# Nanobody mutants against a Demequina DUF4440 protein

A tryptophan on a strand of the target, a DUF4440 domain-containing protein from Demequina, lies where the starting nanobody's CDR1 and CDR3 loops meet. Every structure and effect on binding described here is computed, not measured.

Target sequence: MDELTLQALEESMWRPETRFDRAYMEAILAPGFLEIGQSGRVWSREDSVGLAPVAIDVHLPLGRLEVVELAPDVAQVRYTSTPEHGSRGAALRSSIWVRTDRWRLQFHQATPTAT

Starting nanobody: QVQLQESGGGLVQPGGSLRLSCAASGRLLRIISDSWFRQAPGKEREFVATAIEDSGSTFYADSVQGRFTVSRDNAKNTVYLQMNSLKPEDTAVYYCAIELEFPWDLPATYWGQGTQVTVSS

Structure prediction before any mutation:
Amino acid sequence: MDELTLQALEESMWRPETRFDRAYMEAILAPGFLEIGQSGRVWSREDSVGLAPVAIDVHLPLGRLEVVELAPDVAQVRYTSTPEHGSRGAALRSSIWVRTDRWRLQFHQATPTAT
Amino acid sequence: QVQLQESGGGLVQPGGSLRLSCAASGRLLRIISDSWFRQAPGKEREFVATAIEDSGSTFYADSVQGRFTVSRDNAKNTVYLQMNSLKPEDTAVYYCAIELEFPWDLPATYWGQGTQVTVSS
């Protein structure tokens, strides 16, 4: 199980130099990538690539990240994202990574924590 | 990139009217709200008006309620602030702001450069 690799890949979604790099995101997102935001809004792969940079307020490295092998070549990453400057509250996050020729992000969902 | 351009400011006498425009360009994923703020010299930026995209609801600061109207033309990606019965205390730089829903739940608020409104006799 590639725990260190998956942690680094998950953290790359939070780093401006990778998150807002179109080529990086085109390579890392699976063809059917889909995300469910804290509001219940669903975002497609097309919605997620080529984004103009915005501020990213999160404590890195991610704390208490759990990597669970669901099947060969399928892993779930679970953690709490914690803001560094308090612009938004913490959220529970789950990502599904699938490996073909490389690990690609298949799914991400955020759930708001209680205040 | 998202860019906002305000226009329509100027000098007007008390009791007059102005219509401010805020044209948005770039990749606008999902708009949560369109807002107007203002800042007089030496004062903090204060809320003026907002329009919520999903509900169509509008909200106004007490000081402008009944005199100002915010609206949006989705076909032109433009937000308007109609200002009637202007008073000297409305003198300020007016800023538009757009709040977007954004993937990964990243907060995304974009601001215009501002347009000057001066109300004086």
């Amino acid at each position: 199980m590639d725990e260190l690799t998956l942690q680094a890949l998950e953290e790359s979604m939070w780093r401006p130099e990778t998150r807002f790099d179109r080529a990086y995101m085109e390579a890392i997102l699976a063809p059917g990538f889909l995300e469910i935001g804290q509001s219940g809004r669903v975002w497609s792969r097309e919605d997620s690539v080529g984004l103009a940079p915005v501020a990213i307020d999160v404590h890195l490295p991610l704390g208490r990240l759990e990597v669970v092998e669901l099947a060969p070549d399928v892993a779930q990453v679970r953690y709490t994202s914690t803001p560094e400057h308090g612009s938004r509250g913490a959220a529970l996050r789950s990502s599904i990574w699938v490996r073909t020729d490389r690990w690609r992000l298949q799914f991400h969902q955020a759930t708001p924590t209680a205040t | 990139q998202v860019q906002l351009q305000e226009s329509g400011g100027g000098l007007v006498q008390p009791g007059g009217s102005l219509r401010l425009s805020c044209a948005a360009s770039g990749r606008l994923l999902r708009i949560i709200s369109d807002s107007w703020f203002r800042q007089a010299p030496g004062k903090e930026r204060e809320f003026v008006a907002t329009a919520i995209e999903d509900s169509g609801s509008t909200f106004y600061a007490d000081s402008v309620q009944g005199r100002f109207t915010v609206s949006r033309d989705n076909a032109k990606n433009t937000v308007y602030l109609q200002m009637n019965s202007l008073k000297p205390e409305d003198t300020a730089v007016y800023y538009c702001a757009i709040e977007l829903e954004f993937p990964w739940d990243l907060p995304a608020t974009y601001w215009g450069q501002g347009t000057q409104v001066t109300v004086s006799s």

Numbering is sequential along each chain. All changes are in the binder, and each mutant is compared with its parent, the best design up to that point.

## 1. p.Arg30His + p.Glu53Gln

Binder Arg30 in CDR1 touches target Trp43 and lies near the like-charged Arg41; Glu53 in CDR2 has no steady contact. Following these changes, the target is predicted to be bound better, and the mutant becomes the parent. His30 hydrogen-bonds to target Arg41, and binder Asp105 gains a salt bridge with target Arg93. Reduced repulsion may help, but neither change can be credited alone.

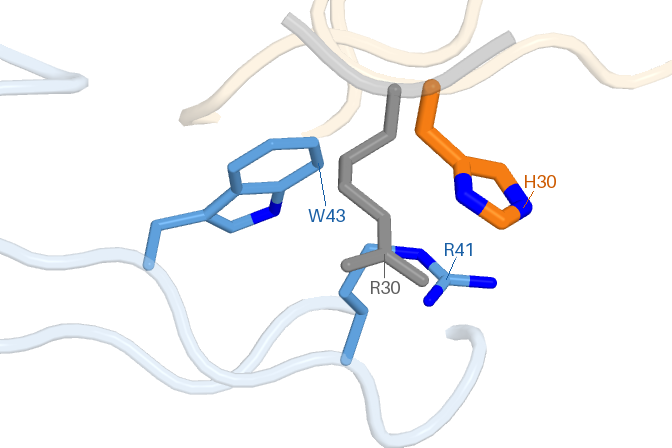
Position 30 in p.Arg30His beside target Arg41 and Trp43, with the old side chain gray, the new one orange and the target blue. Only one of the repeated predictions is pictured each time, with dashes for its possible hydrogen bonds; the text goes by what most predictions agree on, which may be fewer bonds.

## 2. p.Trp104Val + p.Leu106Tyr

In CDR3, Trp104 rests against target Met13, Trp14, Leu105 and His108, and Leu106 against target Phe20, Val54 and Ile56. The pair makes modelled binding far worse and is dropped. Both replacements shift to other partners, Val104 to target Arg19, Leu51 and Ile56, and Tyr106 to Ala55 and Asp57. Valine is probably too small to fill the tryptophan's place.

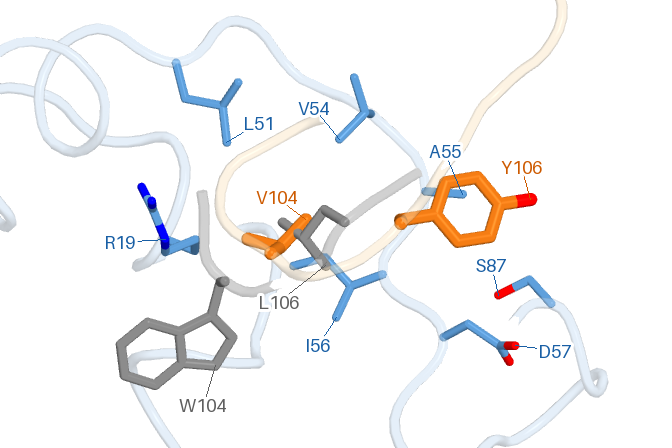
p.Trp104Val + p.Leu106Tyr near target Arg19, Leu51, Ala55, Ile56 and Asp57.

## 3. p.Leu100Ile + p.Thr109Asp

Neither CDR3 residue touches the target steadily. With both changes, the complex is expected to be about as stable as before, so the parent stays. The replacements also make no lasting contact, which likely explains the tolerance.

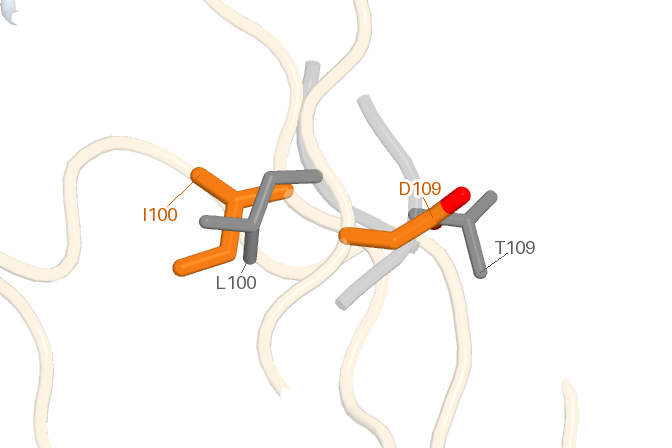
p.Leu100Ile + p.Thr109Asp, with no target residue close enough to draw.

## 4. p.Leu29Ile + p.Asp105Glu

Leu29 in CDR1 touches target Trp43. Asp105 in CDR3 sits against target Gly37, hydrogen-bonds to the Gln38 backbone and pairs with Arg93. Predicted binding is worse than the parent's, and the pair is discarded. Ile29 still touches Trp43, while Glu105 adds hydrogen bonds to target Gln38 and Ser39 but loses the salt bridge. The longer acid may fit poorly despite its matching charge.

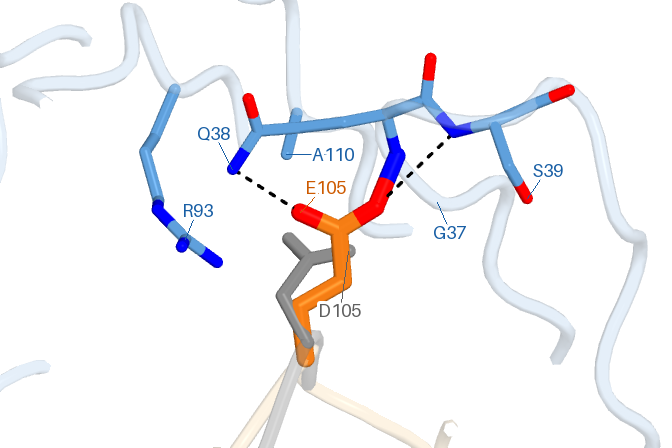
p.Asp105Glu among target Gly37, Gln38, Ser39 and Arg93.

## 5. p.Pro103Val

Pro103 in CDR3 nestles among target Trp43, Asp47, Ser48 and Leu51. Valine makes the binder grip the target less well in the model and is not kept. It loses Ser48, and binder Asp54 loses its salt bridge with target Arg41. Proline's rigid ring may hold the loop in a shape that supports the surrounding contacts.

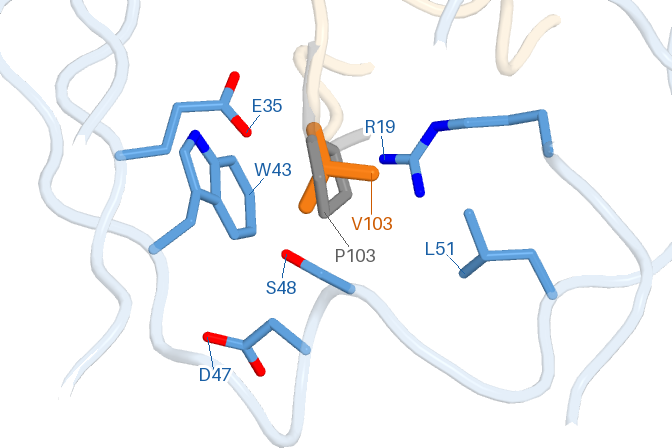
p.Pro103Val beside target Trp43, Asp47, Ser48 and Leu51.

## 6. p.Pro103Glu

The same proline, lying between target Trp43 and Leu51, now becomes an acid. The complex is predicted to be far less stable, and proline stays. No reliable bound arrangement emerges, so new contacts cannot be assigned. A negative charge near target Asp47 and these nonpolar side chains is plausibly unfavorable.

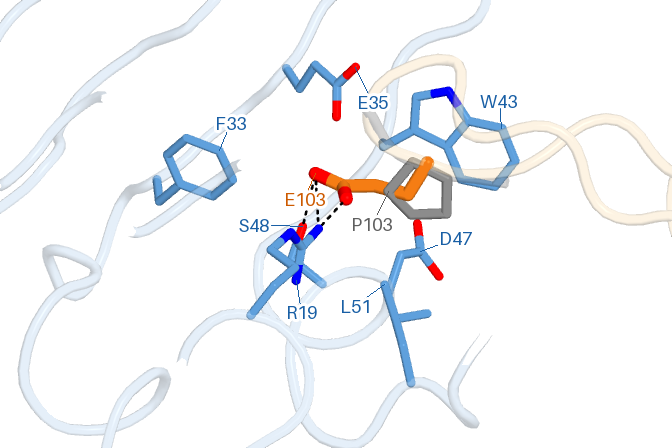
p.Pro103Glu with target Glu35, Trp43, Asp47 and Leu51.

## 7. p.Pro107Arg

Pro107 in CDR3 leans on target Arg88. Following this change, the target is expected to be bound better, and the mutant becomes the parent. Arg107 keeps that contact despite the like charges, and binder Asp105 gains a hydrogen bond to target Gln38. A freer backbone may let the loop settle, but the local contacts do not explain the gain.

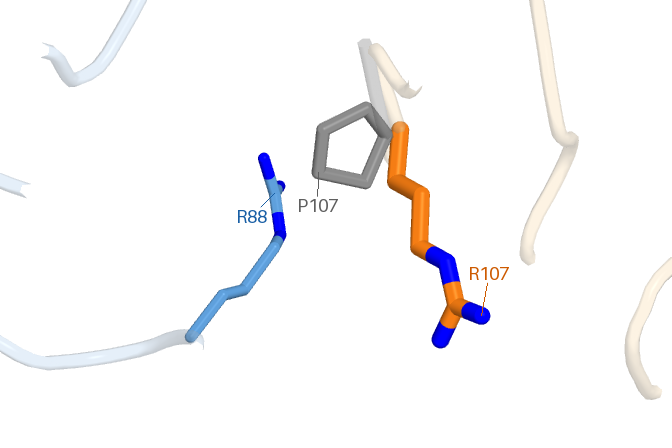
p.Pro107Arg next to target Arg88.

## 8. p.His30Arg

Binder His30 hydrogen-bonds to target Arg41. Restoring arginine makes little difference to computed binding, so histidine stays. Arg30 gives up the hydrogen bond and brings back the like charge, but touches both Arg41 and Trp43 of the target. These effects may cancel, which casts doubt on histidine as the source of the first mutant's gain.

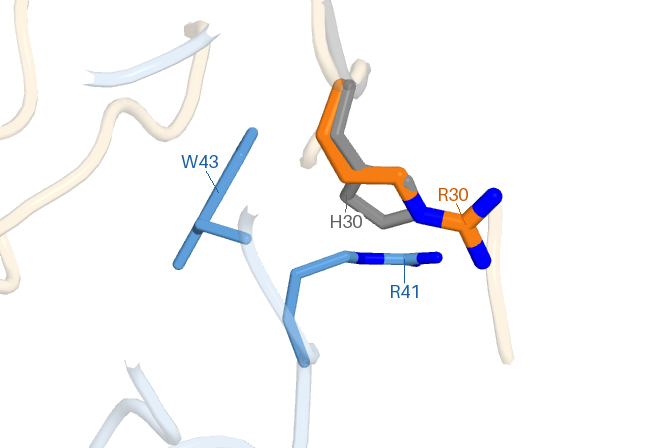
p.His30Arg beside target Arg41 and Trp43.

## 9. p.Arg27His

Arg27 in CDR1 forms a salt bridge with target Asp47. With histidine here, the modelled complex is about as stable, and the parent stands. His27 has no steady contact, suggesting that the bridge contributes little.

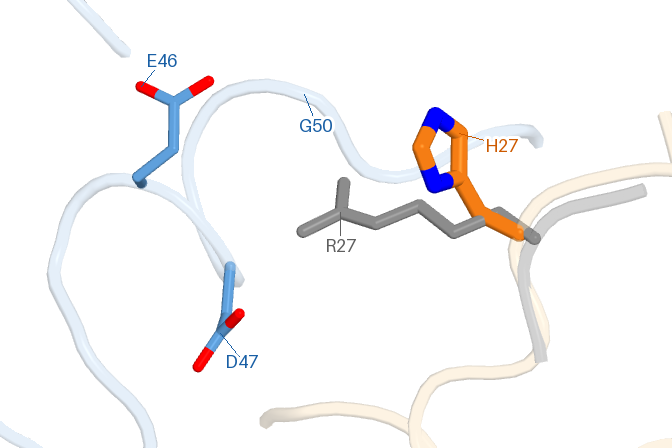
p.Arg27His near target Glu46, Asp47 and Gly50.

## 10. p.Glu101Gly + p.Pro103Leu

Glu101 in CDR3 pairs with target Arg41, hydrogen-bonds to Ser39 and touches Trp43, which binder Pro103 also meets. The mutant is predicted to bind far worse than the parent and is dropped. Leu103 retains proline's partners, but Gly101 only grazes Trp43, and binder Asp54 also loses its bridge to Arg41. Lost charge pairing and a looser loop could both contribute.

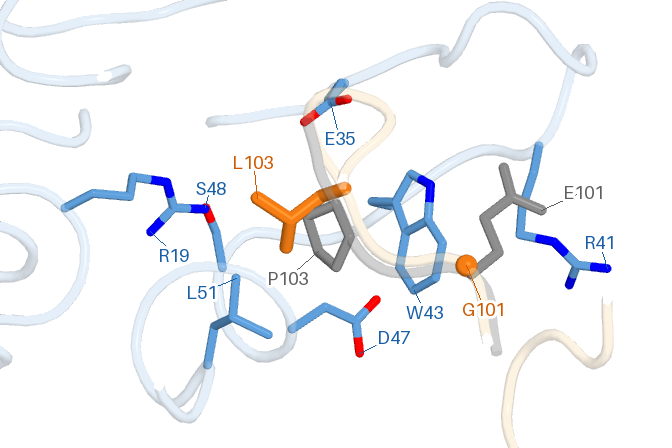
p.Glu101Gly + p.Pro103Leu with target Arg41, Trp43, Asp47 and Leu51.

## 11. p.Asp105Leu

Binder Asp105 hydrogen-bonds to target Gln38 and pairs with Arg93. This single change makes predicted binding far worse and is rejected. Leu105 touches target Gln38 and Ala110 but makes none of those polar bonds. Leucine is close to aspartate in shape, so the missing carboxylate is the likely cause.

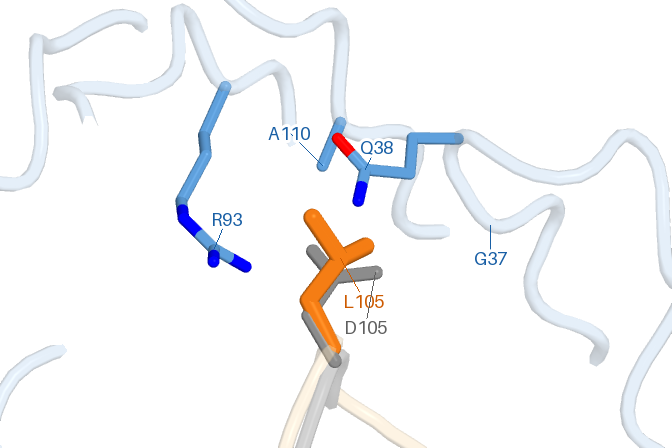
p.Asp105Leu among target Gly37, Gln38, Arg93 and Ala110.

## 12. p.Phe102Leu + p.Leu106Phe

In CDR3, Phe102 covers target Leu51 and Val54, and Leu106 meets target Phe20, Val54 and Ile56. After the exchange, the complex is expected to be about equally stable, and the parent remains. Leu102 keeps the same partners, while Phe106 additionally reaches target Trp14, Arg19 and Leu51. This nonpolar patch seems to accept either arrangement.

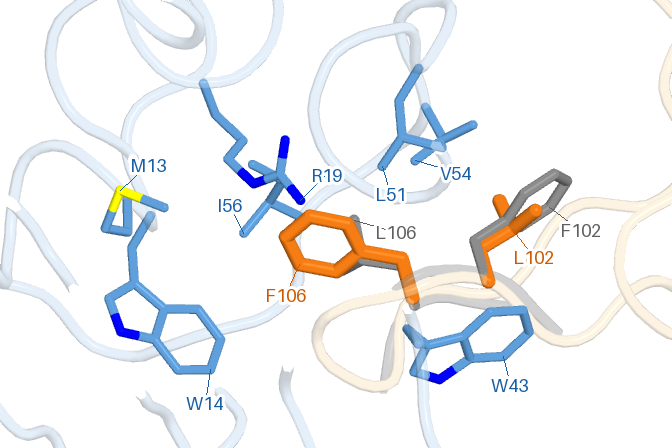
p.Phe102Leu + p.Leu106Phe against target Trp14, Arg19, Leu51, Val54 and Ile56.

## 13. p.Arg27Ile + p.Asp105Trp

Binder Arg27 and Asp105 form salt bridges with target Asp47 and Arg93, respectively. Following both changes, modelled binding is far worse than the parent's, and neither is kept. Ile27 loses steady contact. Trp105 spreads across target Gln38, Ala91, Arg93, Ala110 and Pro112 without pairing charges. Since losing the Asp47 bridge was tolerated earlier, position 105 is the likelier cause.

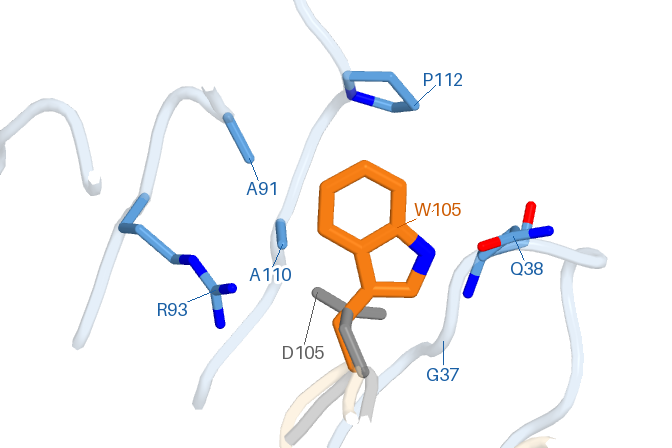
p.Asp105Trp among target Gln38, Ala91, Arg93, Ala110 and Pro112.

## 14. p.Glu101Gln + p.Trp104Lys

Binder Glu101 pairs with target Arg41, while Trp104 lies against target Met13, Trp14, Glu35, Leu105 and His108. The pair makes computed binding far worse and is discarded. Gln101 hydrogen-bonds to Arg41 but loses the salt bridge. Lys104 pairs with Glu35, yet approaches target Arg19 and loses Met13 and Leu105. The new charge pair apparently cannot offset the lost aromatic surface and other bonds, including binder Asp105's bridge to target Arg93.

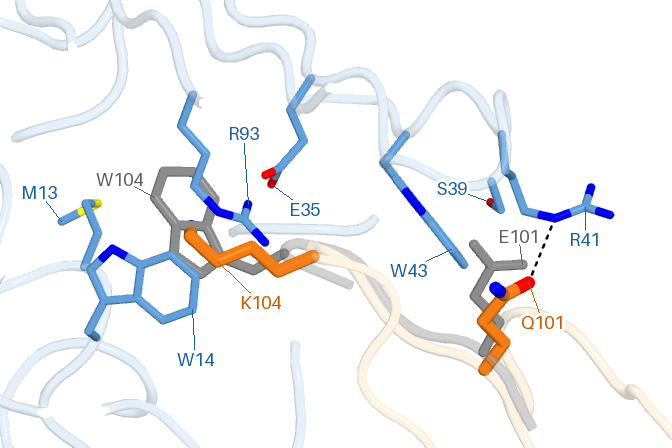
p.Glu101Gln + p.Trp104Lys with target Met13, Trp14, Glu35 and Arg41.

## 15. p.Leu29Tyr + p.Tyr110Trp

Binder Leu29 touches target Trp43, and Tyr110 in CDR3 just brushes target Val54. With these changes, predicted stability is about the same, so the parent is retained. Tyr29 extends to target Leu51 and hydrogen-bonds to the Asp47 backbone, while Trp110 has no steady contact. The added contacts bring no evident net benefit.

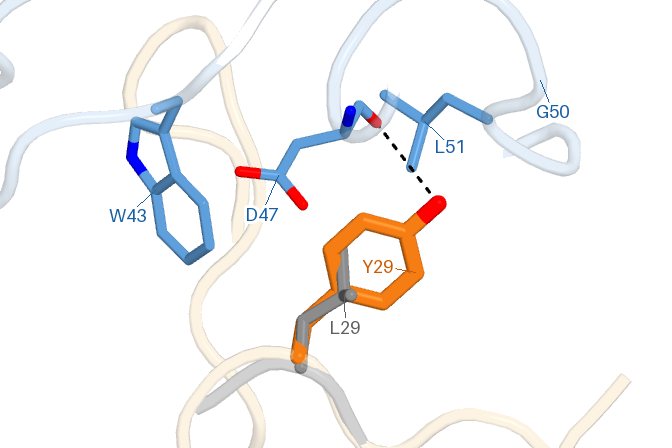
p.Leu29Tyr beside target Trp43, Asp47 and Leu51.

## 16. p.Leu106Pro

Binder Leu106 spans target Phe20, Val54 and Ile56. With proline, the target is expected to be bound worse, and leucine stays. Pro106 reaches only Val54, so it probably leaves too much of this nonpolar patch uncovered.

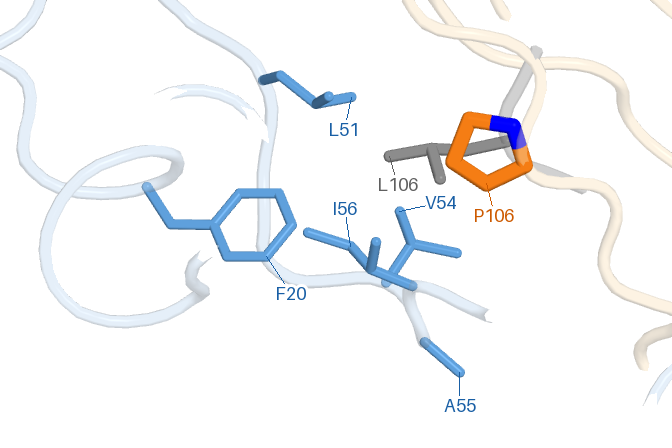
p.Leu106Pro near target Phe20, Val54 and Ile56.

## 17. p.Asp54Phe + p.Asp105Gly

Asp54 in CDR2 pairs with target Arg41, and binder Asp105 with target Arg93. The changes make the binder hold the target less well in the model and are dropped. Phe54 touches target Ser39, and Gly105 keeps only a backbone hydrogen bond to target Gln38. Binder Glu101 also loses its bridge to Arg41, so the penalty may reflect lost charge pairing at both arginines.

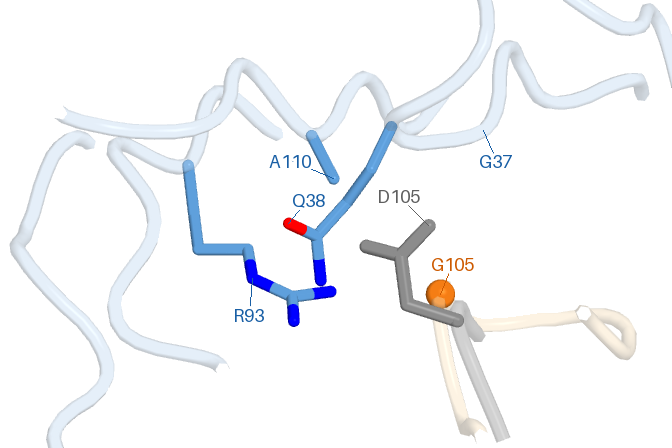
p.Asp105Gly with target Gly37, Gln38, Arg93 and Ala110.

## Best design

The best design is mutant 7, carrying p.Arg30His + p.Glu53Gln + p.Pro107Arg. It is predicted to bind far better than the starting nanobody, with moderate confidence in the modelled interface.

Final sequence: QVQLQESGGGLVQPGGSLRLSCAASGRLLHIISDSWFRQAPGKEREFVATAIQDSGSTFYADSVQGRFTVSRDNAKNTVYLQMNSLKPEDTAVYYCAIELEFPWDLRATYWGQGTQVTVSS

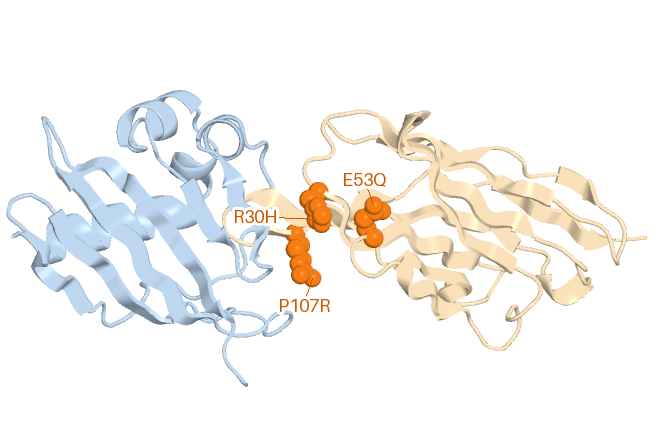
The whole final complex, with the target pale blue, the binder pale orange and side chains that differ from the start as orange spheres.

## What the predictions favor

CDR3 carries most of the interface. Single changes support aspartate at binder position 105, facing target Gln38 and Arg93; proline at 103, against target Trp43 and Leu51; and a sizeable nonpolar residue at 106, over target Phe20, Val54 and Ile56. Arginine is preferred to proline at 107, for unclear reasons.

Paired changes suggest, less directly, keeping tryptophan at binder position 104, against target Met13 and Trp14, and acids at 101 and 54 for target Arg41. Position 102 accepts phenylalanine or leucine in the combinations tried, and positions 27, 29, 30, 100, 109 and 110 show some latitude.

The predictions argue against an acid at binder position 103, a small or charged residue at 104, proline at 106 and, above all, nonpolar bulk at 105. Extra contacts do not appear to compensate for losing the chemistry that suits these positions.